# A minibinder against bacterial phosphopantetheine adenylyltransferase

A tyrosine stands out from a helix of the target, bacterial phosphopantetheine adenylyltransferase, with acidic and basic residues to one side and small nonpolar ones to the other. The starting design, a 63-residue minibinder, lays its strands across this ring. All structures here are computed, and every outcome is a judgment of a predicted interface rather than a measurement.

Target sequence: MKVLFPGSFDPFTEGHSNIVCRALRLFDSVVVAVGENSDKDCLFPASEREEQISRRYAGEPRVSVVRYSDMTVDCCRRNGCGAIVRGVRNARDLEYEQTVAAVNHRLAPEIDTLLFPADPALRDVSSTLERERLLHAANPGR

Starting binder: MKVIKEEFPIDATDKDGNPITVVVEVRQPDDDPDGRRVYVRVKRPGEEPVLYDPDQVLREILQ

Modelled complex:
Amino acid sequence: MKVLFPGSFDPFTEGHSNIVCRALRLFDSVVVAVGENSDKDCLFPASEREEQISRRYAGEPRVSVVRYSDMTVDCCRRNGCGAIVRGVRNARDLEYEQTVAAVNHRLAPEIDTLLFPADPALRDVSSTLERERLLHAANPGR
Amino acid sequence: MKVIKEEFPIDATDKDGNPITVVVEVRQPDDDPDGRRVYVRVKRPGEEPVLYDPDQVLREILQ
Repeated sequence: MKVLFPGSFDPFTEGHSNIVCRALRLFDSVVVAVGENSDKDCLFPASEREEQISRRYAGEPRVSVVRYSDMTVDCCRRNGCGAIVRGVRNARDLEYEQTVAAVNHRLAPEIDTLLFPADPALRDVSSTLERERLLHAANPGR
Repeated sequence: MKVIKEEFPIDATDKDGNPITVVVEVRQPDDDPDGRRVYVRVKRPGEEPVLYDPDQVLREILQ
């Protein structure tokens, strides 16, 4: 079965790669789906975020990367994914993810959401810290 | 209340077959800076958005 891992990925972190790795233990392939509608505060355009992730998985044929701007469940159907996977870093994220999962399941009863508890050692590797690293690297003066 | 996190707008249908747009949001109460509460914002054409508890949307609004 293929699964979809949707998110803004601004940027894609070690926490995200851990989720992909764990999903590949259970499923045949993962489609990483970069949301184009995530918005105004992203560090890079969705196309650049997609390219960065694609380079990371260039040697892994079980991972593909797409962009999407429609509903997550439509992205699943378009890409032949039978499930959505998401990570949960803490209790505040859990309630949010349960609500999103419930709405998506109502819209597409054939698609379930699987929630992976984040590895505690990776929970503090936030997109904020990685954005600071990327801003420093992306803006070296040249 | 301040919006901390929101999902992409979701195009859906209410129980009467009318189109609606749904956004799942996390909001921070003004009187509890560590507080987090999940809401679902529902937009109907020509109307102001209305904020609901998730259970109300799932049970009473969303088709």

Mutations are always in the binder. Each mutant is built on the current lead, initially the starting design, and compared with it.

## 1. K5V/A12S/L62Y

Binder K5 lies against target Y96, near R86 and R89, and A12 grazes target L107. L62 contacts target V103 and R106, with a backbone hydrogen bond to the arginine. With K5V/A12S/L62Y, the binder is predicted to grip the target far worse. No reliable pose emerges, and the three effects cannot be separated.

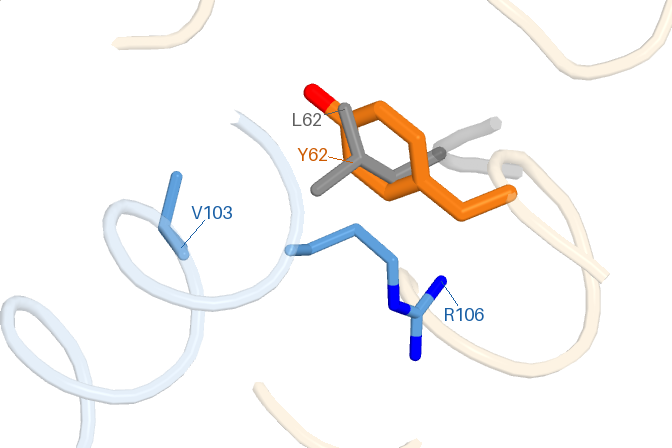
L62Y near target V103 and R106, overlaid on the earlier pose, with the old side chain gray, the new one orange and target residues blue. Only one of the repeated predictions is pictured each time, with dashes for its possible hydrogen bonds; some don't hold up in repeat predictions, and the text doesn't count them.

## 2. F8E/D11T/V57S

Binder loop residue F8 rests on target G35, N37, S38 and Y68. D11 skims target M71, and V57 has no lasting contact. Where F8E/D11T/V57S is made, predicted affinity falls sharply, and the binder's placement becomes uncertain. Replacing a packed ring with an acid may contribute, but that mutation is not tested alone.

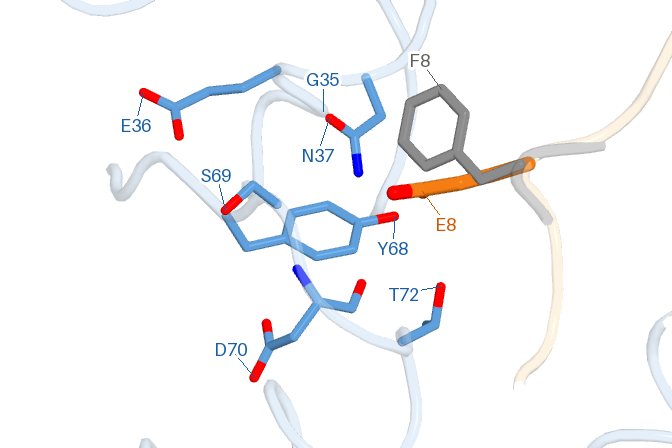
F8E overlaid on the earlier pose, near target N37, Y68, S69 and D70.

## 3. D55N

D55, in the binder's helix, makes no consistent contact with the target. D55N on the target: probable impairment. N55 stays out of contact too, while binder I10 picks up target M71. These contacts do not explain the loss.

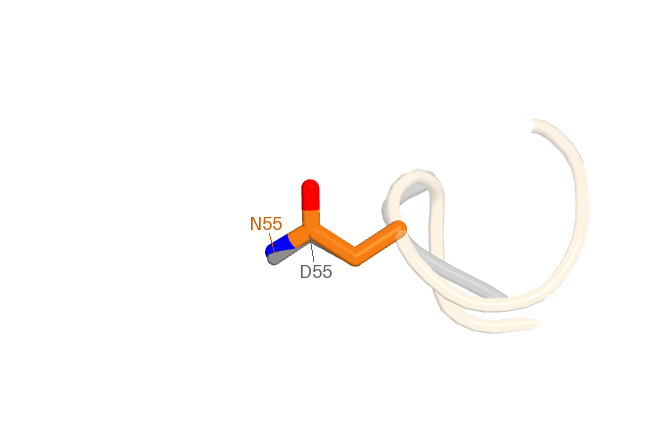
D55N, with no target residue close enough to draw.

## 4. V24A

V24, on the binder's third strand, sits against target Y96, T99 and V100. With V24A, the modelled grip is far worse, and no dependable pose remains. Alanine lacks valine's branching methyl groups, so it probably leaves a gap at the nonpolar center of the interface.

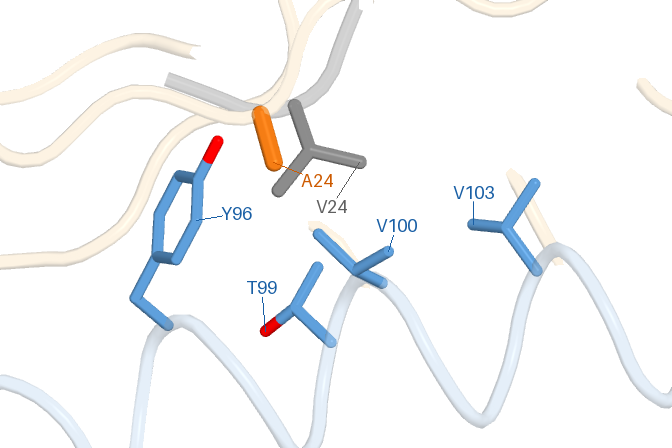
V24A beside target Y96, T99, V100 and V103.

## 5. E6L

E6, on the binder's first strand, only brushes target Y96. Where E6L is made, computed affinity slips. Leucine reaches the ring no better, and binder F8 trades target S38 for S69 and D70. The added nonpolar surface seems to find nothing to cover, though the cause of the decline is unclear.

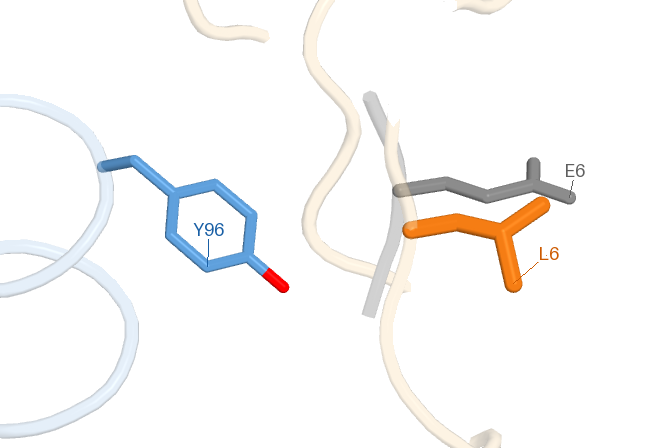
E6L beside target Y96.

## 6. I10T/L62Q/Q63W

Binder I10 and L62 both lean on target V103. L62 also meets target R106, which Q63 grazes. I10T/L62Q/Q63W on the target: probable severe impairment. The model finds no convincing placement. Making both partners of V103 polar could weaken the nonpolar packing, but the bulky tryptophan may also matter.

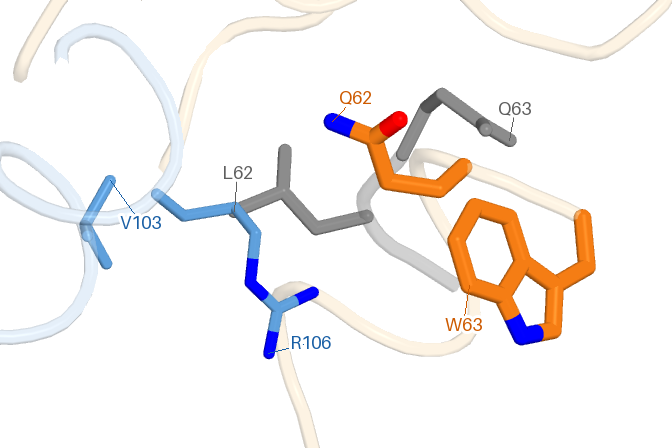
L62Q and Q63W overlaid on the earlier pose, near target V103 and R106.

## 7. D11I

D11, on the binder's second strand, just reaches target M71. With D11I, the binder is expected to hold the target less well. Isoleucine does pack against M71, and binder F8 and P9 gain target G7 and N37, respectively. However, F8 leaves target S38, and binder L62 loses its backbone hydrogen bond to target R106. The local gain may come at the cost of fit elsewhere.

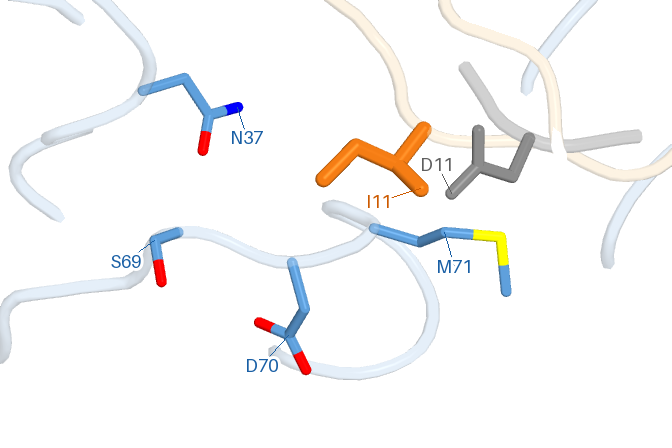
D11I near target N37, S69, D70 and M71.

## 8. I10M/R36H/L62W

Binder I10 touches target V103, R36 lies against the like-charged target R92, and L62 meets target V103 and R106. Where I10M/R36H/L62W is made, predicted affinity drops steeply, leaving no trustworthy pose. Every mutant so far that replaces L62 has fared this way, but always with other mutations present.

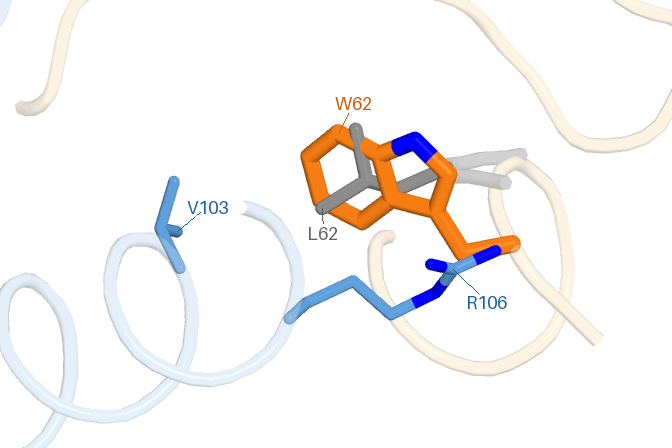
L62W beside target V103 and R106.

## 9. E7M

Binder loop residue E7 hydrogen-bonds to target Y96 through both backbone and side chain, and rests on target V100. E7M on the target: probable improvement. Methionine keeps the backbone bond and the V100 contact but gives up the side-chain bond. Binder I10 gains target M71, while F8 loses target S38. Removing a charge from beside nonpolar V100 plausibly outweighs the lost bond. This mutant becomes the current lead.

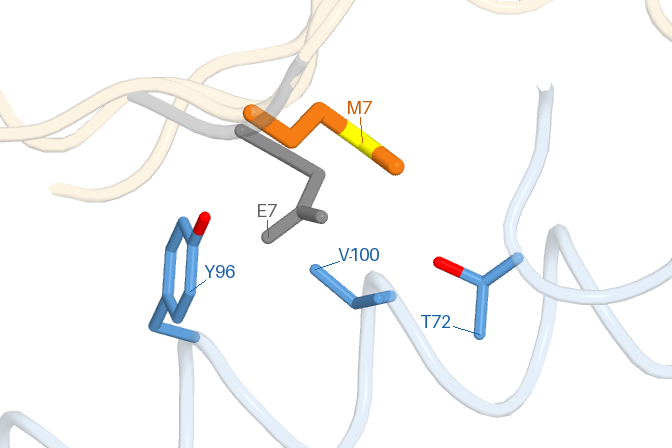
E7M near target T72, Y96 and V100.

## 10. F8Q

In the current lead, binder F8 packs against target N37. With F8Q, the predicted grip weakens. Glutamine keeps N37 and adds target Y68. Binder K5 forms a salt bridge with target E97, while E6 approaches the like-charged target D41. That repulsion may count against it, as may an amide that loses the ring's surface without gaining a hydrogen bond.

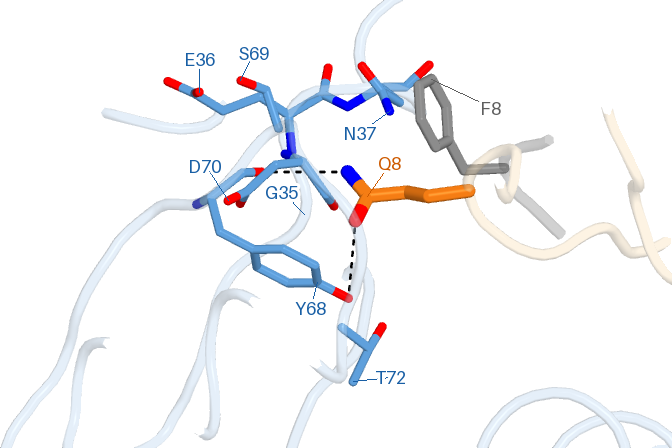
F8Q near target N37, Y68, S69 and D70.

## 11. F8W

The starting point is again binder F8 against target N37. Where F8W is made, modelled affinity declines. Tryptophan still contacts only N37, suggesting that the larger ring finds no additional fit along this polar loop.

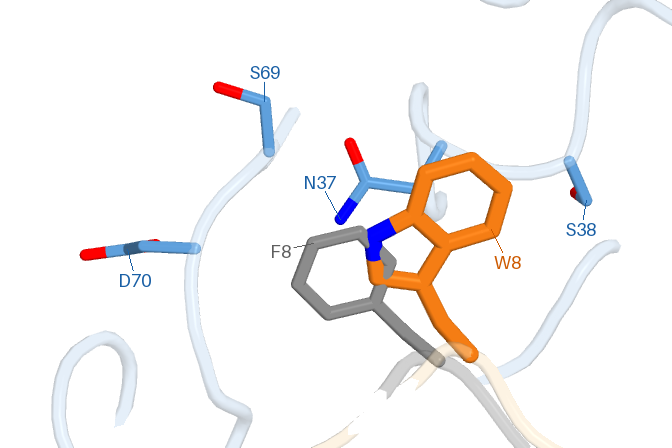
F8W near target N37, S38, S69 and D70.

## 12. R36Q

Binder loop residue R36 lies against target R92, bringing positive charges together. R36Q on the target: probable improvement. Glutamine keeps the packing and hydrogen-bonds to R92. Its neutral amide can accept a bond from the arginine, likely turning repulsion into attraction. R36Q joins the current lead.

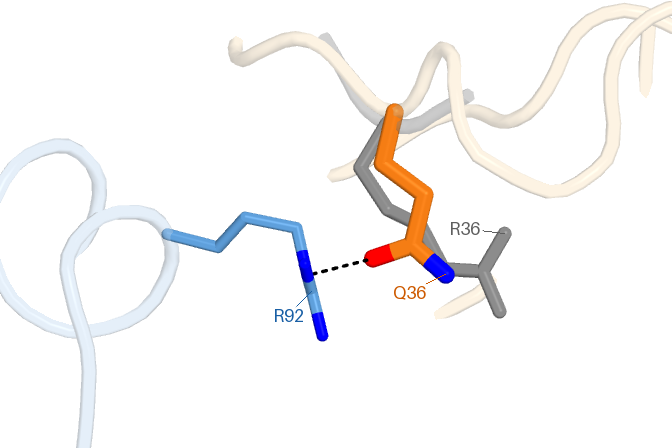
R36Q beside target R92.

## 13. M7A/D11T/E25Q

Binder M7 bonds through its backbone to target Y96 and covers V100. D11 skims target M71 and L107, and E25 skims target Y96. With M7A/D11T/E25Q, the binder is predicted to grip better. A7 keeps the backbone bond but leaves V100, T11 stays peripheral, and Q25 has no persistent contact. Binder F8 regains target G35, S38 and Y68. A better-seated loop or the removal of two acids could be responsible, but no mutation is isolated. All three carry forward.

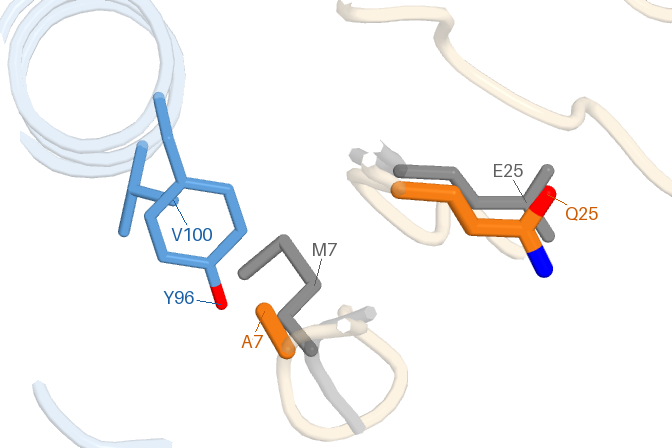
M7A and E25Q near target Y96 and V100.

## 14. V24A/Q36S/V40W

Binder V24 contacts target Y96, T99 and V100, Q36 hydrogen-bonds to target R92, and V40 grazes target T99. Where V24A/Q36S/V40W is made, expected affinity plunges, and no credible pose is found. V24A did the same alone in mutant 4 and could suffice here, so little is learned about its companions.

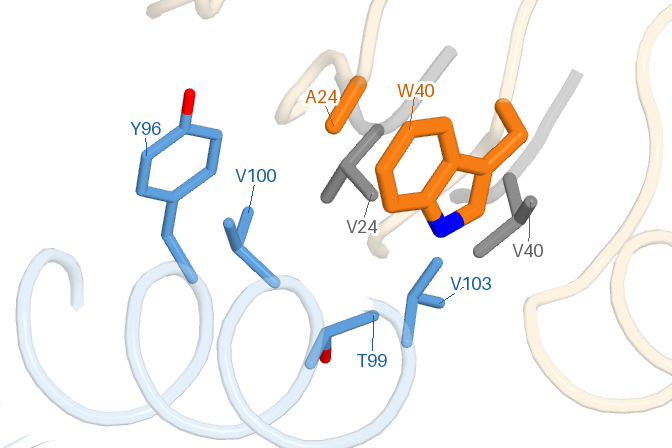
V24A and V40W near target Y96, T99, V100 and V103.

## 15. A7Y

Binder A7 engages target Y96 through a backbone hydrogen bond. A7Y on the target: probable impairment. Tyrosine preserves that bond, packs against target Y96 and V100, and hydrogen-bonds to target T72. The richer contacts do not account for the decline; perhaps the rigid ring strains the binder's loop.

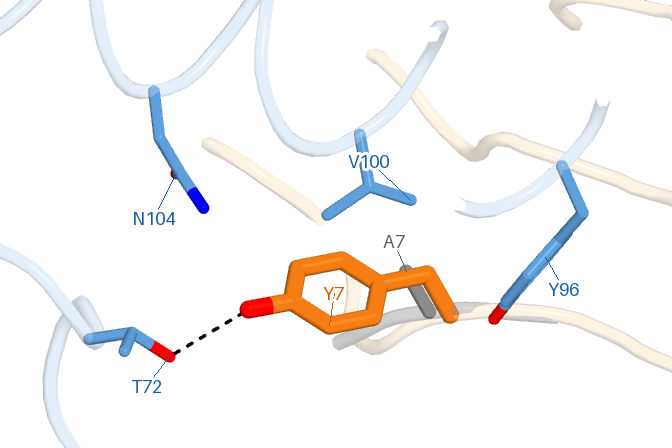
A7Y near target T72, Y96, V100 and N104.

## 16. A7R

The current lead retains A7 and its backbone bond to target Y96. With A7R, the computed grip is worse. Arginine keeps that bond, adds a side-chain bond to Y96, packs on target Y96 and V100, and forms a salt bridge with target E97. It also approaches positive target R86, from which binder K5 withdraws, and binder F8 loses target G35 and Y68. Repulsion and a displaced loop may outweigh the gains.

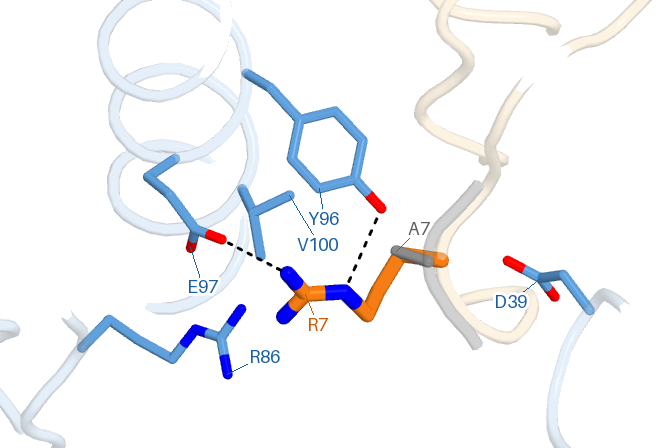
A7R near target R86, Y96, E97 and V100.

## 17. T11N

Binder T11 makes only glancing contact with target M71 and L107. Where T11N is made, predicted affinity is essentially preserved. Asparagine skims the same residues, so either small neutral polar side chain seems acceptable at this edge. The current lead keeps T11.

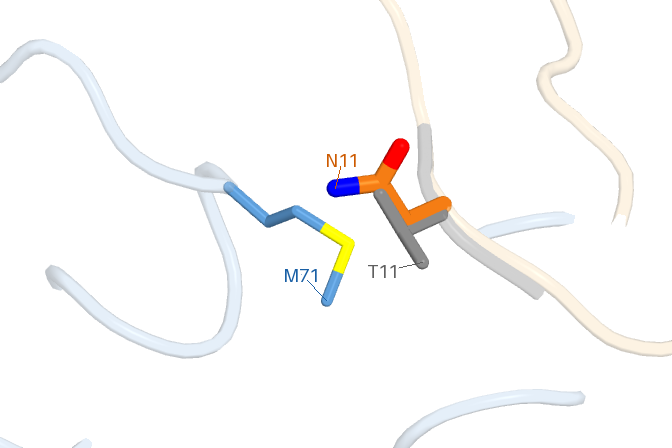
T11N beside target M71.

## 18. K5R

Binder K5 rests on target Y96 and forms a salt bridge with target D93, close to positive R86 and R89. K5R on the target: probable wash. Arginine retains these contacts and adds a salt bridge to target E97. In this patch of mixed charge, attraction and repulsion may roughly offset each other. K5 stays.

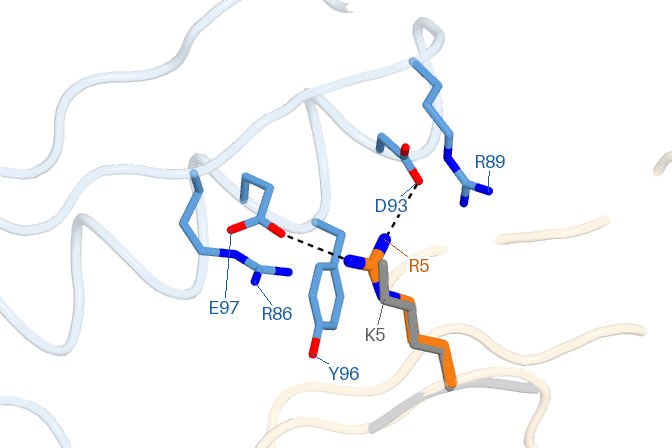
K5R among target R86, R89, D93, Y96 and E97.

## 19. F8R

Binder F8 lies on target G35, N37, S38 and Y68. With F8R, the binder is predicted to grip better. Arginine leaves G35 and S38, packs against target N37, Y68 and S69, and hydrogen-bonds to the backbone of target S69 and D70. Its long chain and terminal donors probably combine packing with bonds that neither glutamine nor tryptophan made. F8R is kept.

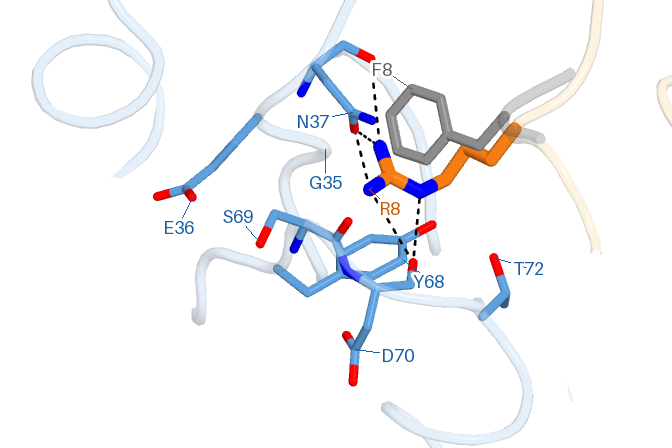
F8R near target N37, Y68, S69 and D70.

## The resulting binder

Mutant 19 is the best design overall, carrying E7A/F8R/D11T/E25Q/R36Q relative to the start. Its predicted binding is far better than the starting design's, and its interface is modelled with confidence.

Final binder: MKVIKEARPITATDKDGNPITVVVQVRQPDDDPDGQRVYVRVKRPGEEPVLYDPDQVLREILQ

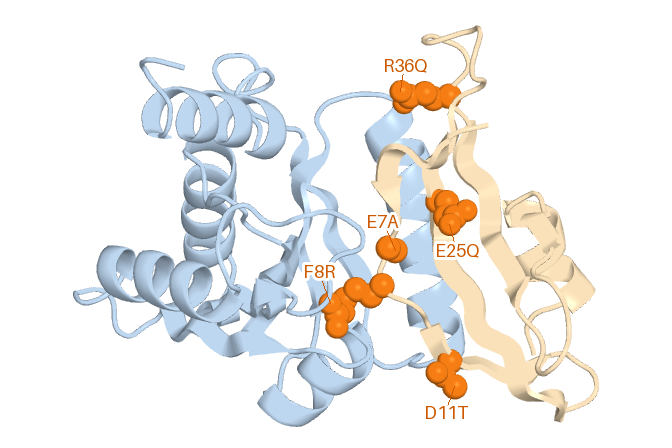
The final complex, with the target pale blue, the binder pale orange and side chains that differ from the start shown as orange spheres.

## What this target wants

The predictions favor nonpolar packing along the target helix that bears Y96. Binder V24 covers target Y96, T99 and V100, and shrinking it to alanine is the most damaging single mutation tried. Binder V26, V38 and P54 surround it, while I10, L58 and L62 cover target V103. The backbones of binder L58, L62 and Q63 bond to target R106. These supporting positions are untested individually, although every combination replacing I10 or L62 fares much worse.

Around that center, the models prefer carefully matched polar groups. Binder position 8 does best with arginine bonding to the backbone of target S69 and D70. Position 36 favors a neutral hydrogen-bond acceptor facing target R92. Position 7 keeps its backbone bond to target Y96 with alanine, and methionine there outperforms glutamate. Position 5 accepts lysine or arginine beside target D93, and position 11 accepts threonine or asparagine.

The predictions argue against a positive charge facing target R92, tyrosine or arginine at binder position 7, and glutamine or tryptophan at position 8. They also disfavor leucine at 6, isoleucine at 11 and asparagine at 55. Extra contacts from one side chain are no guarantee of better predicted binding, especially when other residues lose theirs.